User: The target is diadenylate cyclase from Enterobacterales.

Target sequence: MTKELLYELLHDIWKISNHSNFSGIGVIICNDTKNLSIKNLRDTNPIQNGSTIDLLSEISNKNNTYHDGFHILDDSGKIIYTAQYFSPPIIPNVWFDRSRLVGGRFVAALYGSFIEEIQLTGIVSEGGRLSIFQNGKEIHYEELQ

Starting minibinder: SDEELVKAVLNDNIKEMQSLIDEAREAGSDLTELREFFREHKPQMRQFAAEDGVPPEDTAPEMQAMEDIINQ

Backbone model:
């Protein structure tokens, strides 16, 4: 999964979502999840009847129980897990623009991108602010329309 | 501000931690492993606040809320 493909995925999820009810979304690109500090937020999984974009847009709804946490995709963009509580290690002296109003999903995605097994992390906030992270750096930021 | 950012992050985590405990309890699951997971997570959140230069007293209510969830 390249940065450009992750961007297109996140942008398309936002584009087809109902923005008045959009919950935000967090995505982790990771093939080997064995060593990640994750827990299922739900005892069940959403049923995928369409594309990955269709499912992730549907569950990124404030009324959907699967909207919290992070969804984990493999390198091909296939869903491995949904709605994972993710607790990455906190690394000292990490820089990010603290003047932006960010939340827990942003911080987890940024710190999670230091983990060797994680190729990329990405988020879209409720208000359509898209961020992609790699190696502890925000490598893309965009305010979507 | 740094304090505003840290509180927002902590409150997001508190909400998700409570959701995890509630879901596990509704399913009748043993909470032991989940509590151990949170006991490792809480110090990481305290470290995050410290890295942003927020005095411990300014986030004491949020840290207590996390502890209360763990002990639920």
């Amino acid at each position: 999964m390249t940065k450009e493909l992750l961007y297109e995925l996140l942008h398309d999820i936002w584009k087809i979502s109902n923005h008045s009810n959009f919950s935000g979304i967090g995505v982790i690109i990771c093939n080997d999840t064995k060593n990640l500090s994750i827990k299922n937020l739900r005892d069940t999984n959403p049923i995928q009847n369409g594309s990955t974009i269709d499912l992730l847009s549907e569950i990124s709804n404030k009324n959907n129980t699967y909207h919290d946490g992070f969804h984990i995709l493999d390198d091909s963009g296939k869903i491995i897990y949904t709605a994972q509580y993710f607790s990455p290690p906190i690394i000292p002296n990490v820089w990010f623009d603290r003047s932006r109003l960010v939340g827990g999903r942003f911080v987890a995605a940024l710190y999670g991108s230091f983990i060797e097994e994680i190729q990329l992390t990405g988020i879209v906030s409720e208000g359509g602010r898209l961020s992609i992270f790699q190696n502890g750096k925000e490598i893309h930021y965009e305010e979507l329309q | 501000s740094d304090e505003e950012l840290v509180k927002a992050v902590l409150n997001d985590n508190i909400k998700e931690m409570q959701s995890l405990i509630d879901e596990a309890r509704e399913a009748g699951s043993d909470l032991t492993e989940l509590r151990e997971f949170f006991r490792e997570h809480k110090p990481q959140m305290r470290q995050f606040a410290a890295e942003d230069g927020v005095p411990p007293e300014d986030t004491a209510p949020e840290m207590q809320a996390m502890e209360d969830i763990i002990n639920q």

All structures and binding effects here come from a prediction model, not from laboratory measurement.

The first mutant changes the binder by L5K and E23F. L5 lies against target F96 and R98, and E23 against target R42. What happens?

Model: It is expected to be a weaker binder, so the starting design remains the parent. No reliable pose emerges. Lysine may suit the aromatic F96 poorly, but either change could be responsible.

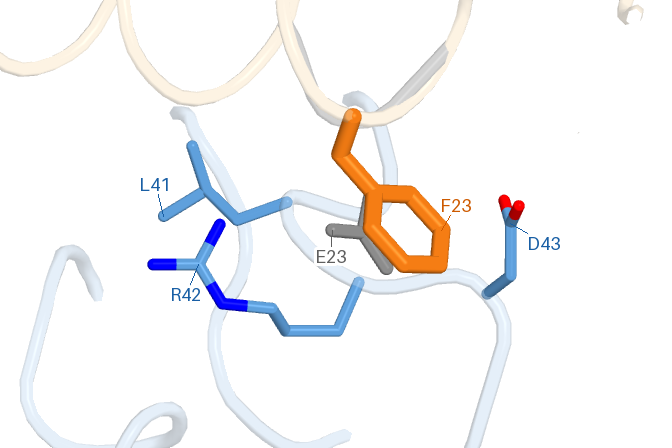
E23F overlaid on the parent's pose near target L41, R42 and D43, with the old side chain gray, the new one orange and target residues blue. Throughout, dashed lines are the polar contacts of just the one model drawn; the discussion ignores those that don't recur across predictions.

User: What about E33L with F48A? E33 grazes target K39, while F48 rests on target I90, V107 and Y111.

Model: A much weaker binder is expected, with no dependable placement. Alanine probably leaves that hydrophobic patch unfilled, though E33L may contribute.

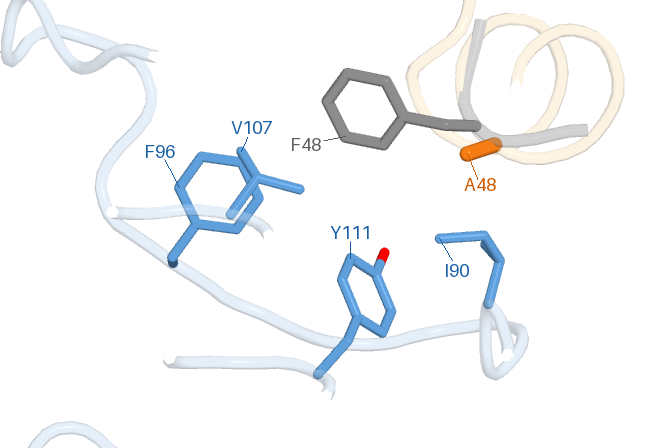
F48A overlaid on the parent's pose, with target I90, F96, V107 and Y111.

User: N13, in the first helix, hydrogen-bonds to target Y85. How does N13V fare?

Model: This mutant is expected to be a weaker binder. Its pose is uncertain, but valine's side chain cannot hydrogen-bond, suggesting that polarity matters here.

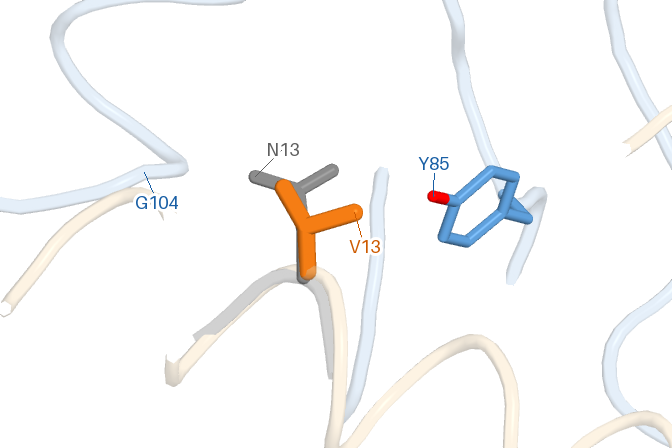
N13V overlaid on the parent's pose, beside target Y85 and G104.

User: Q44, in the second helix, hydrogen-bonds to target S87. And Q44H?

Model: It is expected to be a stronger binder and becomes the parent. Histidine keeps that bond, adds one to the target's P88 backbone and lies against S87, P88 and P89. Its polar ring plausibly fits this loop better, although two hydrogen bonds elsewhere disappear.

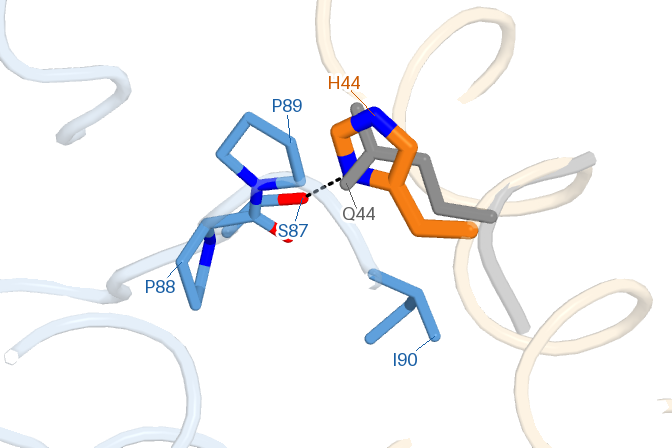
Q44H beside target S87, P88 and P89.

User: Next are D2A and N13H. D2 brushes target R98, and N13 bonds to target Y85.

Model: The pair is expected to make a much weaker binder. A2 has no lasting contact, while H13 still bonds to Y85. The bulkier ring may disturb nearby packing, but its effect is not isolated.

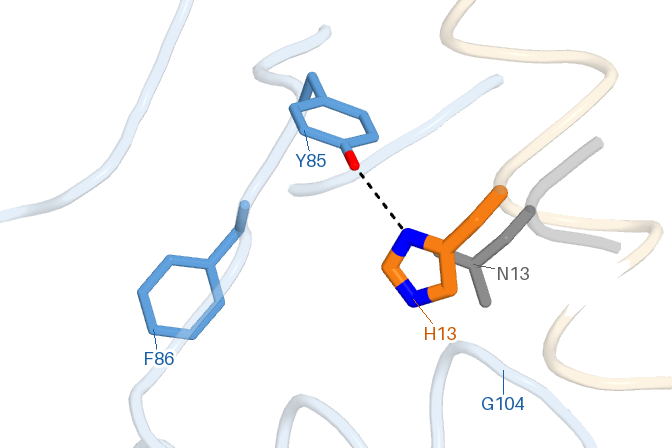
N13H with target Y85, F86 and G104.

User: E51 sits against target P92. What does E51M do?

Model: The expectation is a much weaker binder. Methionine touches target I90, I91 and P92, while binder E23 loses a salt bridge to target R42. These contacts do not readily explain so large a drop.

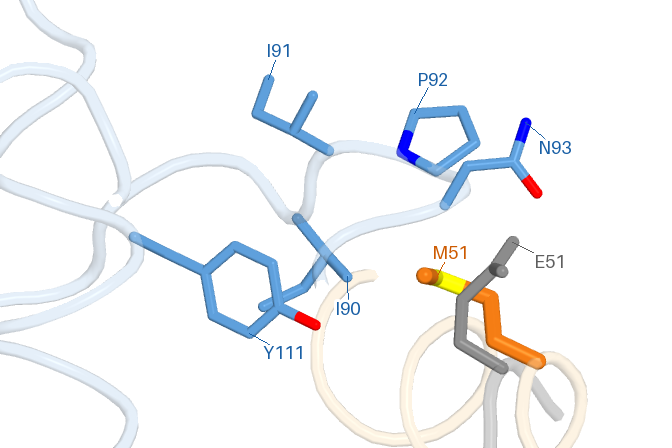
E51M beside target I90, I91 and P92.

User: Consider E16L, S29K and D52M. E16 touches target Y85 and bonds to G69's backbone, near the like-charged D68. Binder loop residue S29 has no regular partner, and D52 forms a salt bridge with target R98.

Model: This is expected to be a much stronger binder, and all three changes enter the parent. L16 lies on target D68 and Y85, K29 pairs with target D43, and M52 covers target F96 and R98. Relieved repulsion, a new salt bridge and nonpolar packing may all help.

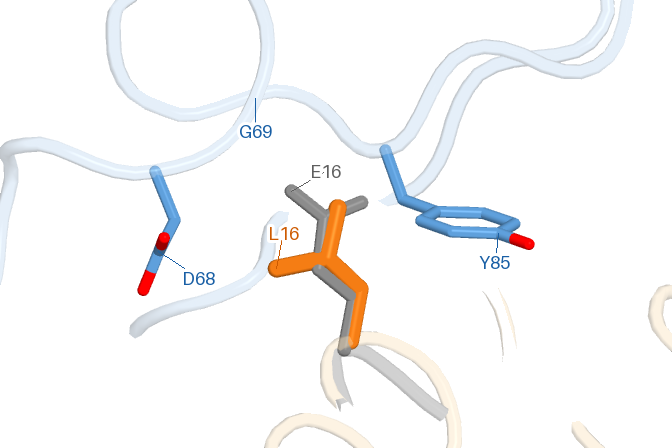
E16L with target D68, G69 and Y85.

User: How about A27R and F37T? A27 skims target D43, and F37 spans target S37, I38, K39, Y85 and S87.

Model: Together they are expected to give a weaker binder. R27 gains a salt bridge to D43, but T37 reaches only K39 and Y85. Losing the broad ring probably outweighs the new charge pair.

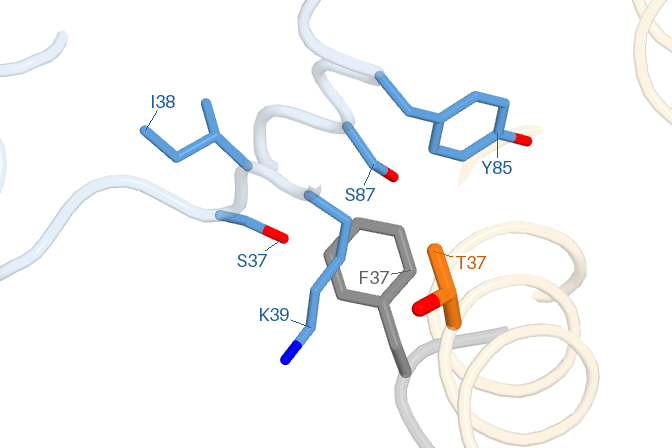
F37T with target S37, I38, K39, Y85 and S87.

User: E23 touches target R42 and D43, bonding to D43's backbone despite their like charges. What follows from E23A?

Model: Predicted binding is about the same, and the parent stays. Alanine makes no persistent contact, so lost attraction and relieved repulsion may cancel.

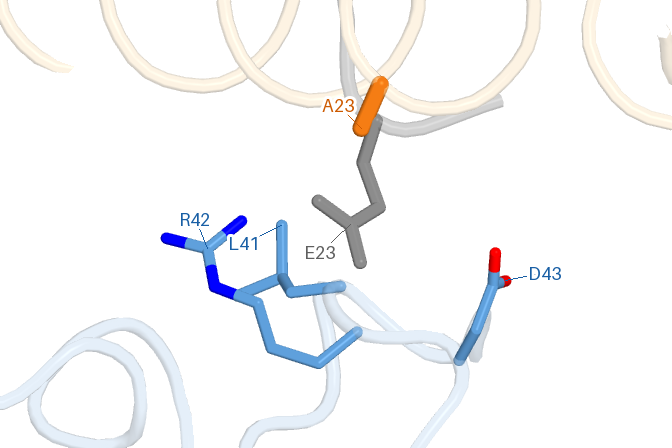
E23A near target L41, R42 and D43.

User: And D2E, L34D and H44W? D2 pairs with target R98, L34 grazes target K39, and H44 engages target S87, P88 and P89.

Model: A comparable binder is expected, so none is kept. E2 preserves its salt bridge, D34 forms one with K39, and W44 bonds to target Y85 while touching S87, P88 and I90. Packing lost elsewhere may offset the gains.

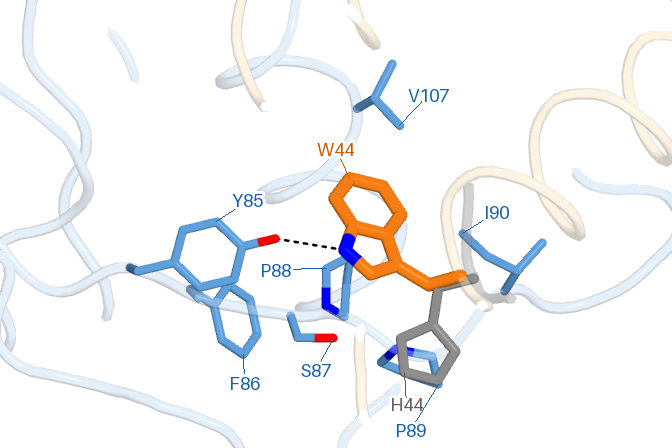
H44W with target Y85, S87, P88 and I90.

User: L20 rests on target L41 and Y85. What about L20V?

Model: It is expected to bind about as well, and the parent keeps leucine. Valine touches only L41, suggesting that reaching Y85 from here is dispensable.

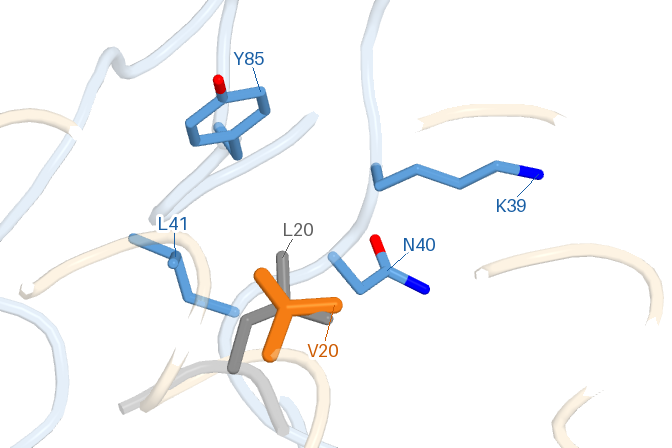
L20V near target L41 and Y85.

User: Now take L5W, L16K and E51S. L5 touches target F96, R98 and V102, and L16 touches target D68 and Y85. E51 meets target P92 and bonds to N93's backbone.

Model: Expected binding hardly moves, leaving the parent in place. W5 shifts to target L101 and V107, K16 keeps its packing and adds a salt bridge to D68, and S51 only skims the target. Binder V9 and D12 lose contacts, so gains and losses may balance.

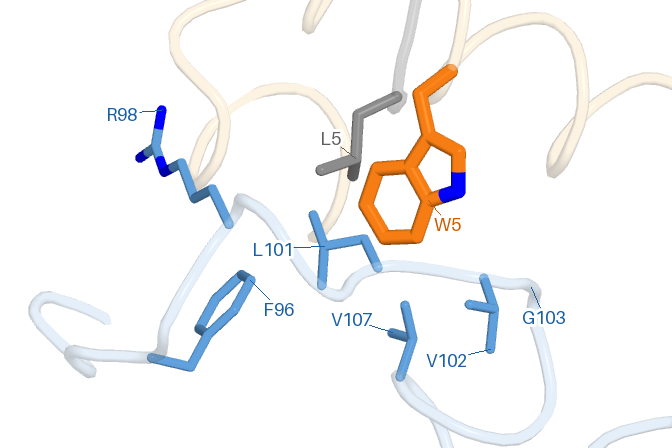
L5W among target F96, R98, L101 and V107.

User: What of N13H, K29L and E51K? N13 bonds to target Y85, K29 pairs with target D43, and E51 contacts target P92 and N93.

Model: This combination is expected to be a much weaker binder. H13 bonds to Y85, but binder H41 loses its hold there. L29 gives up the salt bridge, and K51 bonds to the target backbone at P92 and V94. Crowding by H13 is again plausible, though any of the three could contribute.

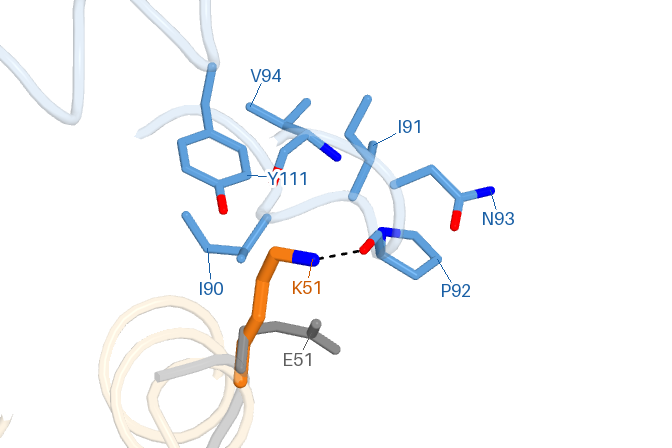
E51K with target P92, N93, V94 and Y111.

User: How do N13T and K42L compare? N13 has its bond to target Y85, and binder K42 has no stable target contact.

Model: They are expected to give a similar binder and are not carried forward. T13 rests on Y85 without the bond, and L42 stays unengaged. A small polar residue at 13 may matter more than that particular bond.

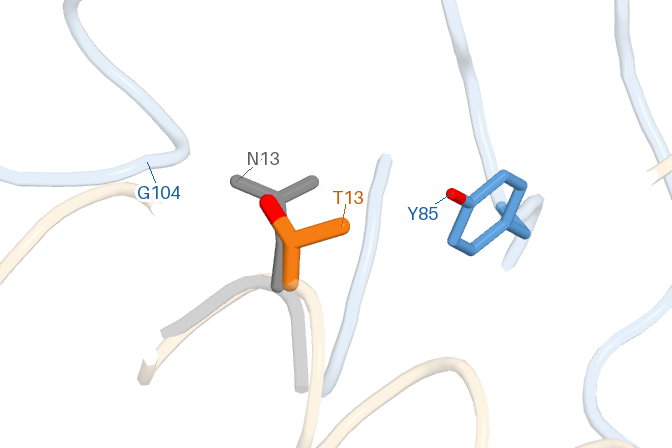
N13T beside target Y85 and G104.

User: And K15R with F38L? K15 has no consistent partner, while F38 lies on target Y85.

Model: The mutant is expected to be a stronger binder and becomes the parent. R15 forms a salt bridge with target D68, while L38 only brushes Y85. The charge pair is a plausible reason, but the two changes are not separated.

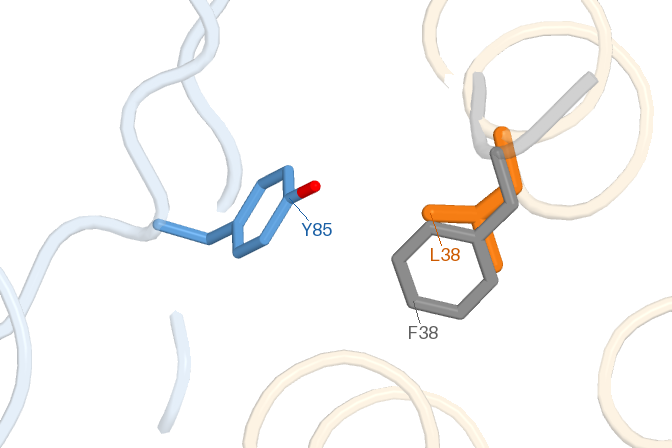
F38L beside target Y85.

User: What happens with F37S and L38F? F37 covers target S37, I38, K39 and Y85, and L38 just reaches that same tyrosine.

Model: A much weaker binder is expected. The new serine scarcely meets K39, and the restored F38 only grazes Y85. As with F37T, losing the ring at 37 is the likely cost, though neither mutant isolates it.

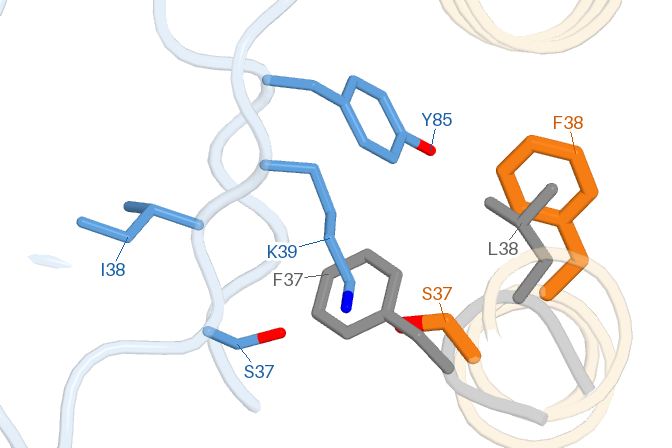
F37S and L38F with target S37, I38, K39 and Y85.

User: M52 lies against target F96 and R98. What does M52D do?

Model: It is expected to be a weaker binder. Aspartate regains the R98 salt bridge but leaves F96, suggesting that nonpolar packing is worth more here than charge pairing.

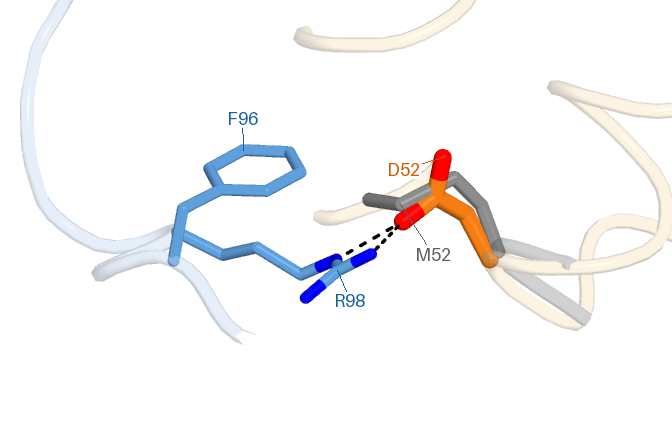
M52D beside target F96 and R98.

User: How about L20W and F48I? L20 touches target K39, L41 and Y85, and F48 touches target I90, F96, V107 and Y111.

Model: The result is expected to be a weaker binder. W20 adds contact with target N40 and a bond to L41's backbone, but I48 retains only I90. Isoleucine probably cannot span the patch as the ring does, though W20 may also carry a cost.

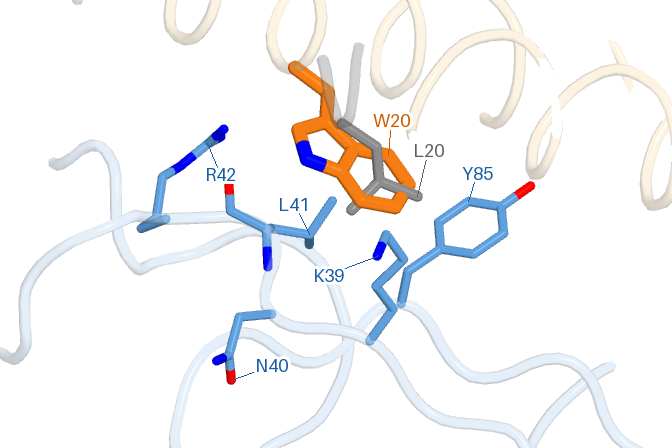
L20W with target K39, N40, L41 and Y85.

User: Which design is best overall, and what does this target want?

Model: The best carries K15R, E16L, S29K, F38L, Q44H and D52M. It is expected to be a much stronger binder than the start, and its interface is confidently modelled.

Final sequence: SDEELVKAVLNDNIRLMQSLIDEAREAGKDLTELREFLREHKPHMRQFAAEMGVPPEDTAPEMQAMEDIINQ

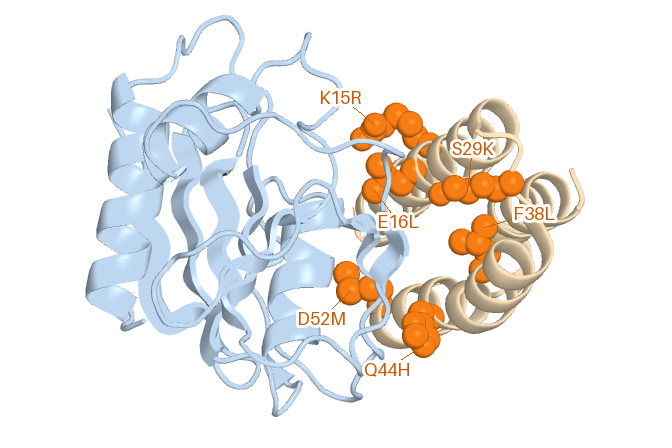
The whole final complex, with the target pale blue, the binder pale orange and side chains that differ from the start as orange spheres.

The predictions favor two aromatic anchors: F37 across target S37, I38, K39 and Y85, and F48 on target I90, F96, V107 and Y111. Every mutant that shrinks either fares worse, though always alongside another change. Single changes support histidine at binder position 44, against the target's S87 to P89 loop, and methionine at 52, against target F96 and R98.

Combined changes suggest positive charges at binder positions 15 and 29, facing target D68 and D43, and leucine or possibly lysine instead of an acid at 16. Binder position 13 appears to prefer a small polar residue, while 20 and 23 tolerate trimming. The predictions argue against valine at 13 and methionine at 51 and, less directly, against histidine at 13 and lysine at 51.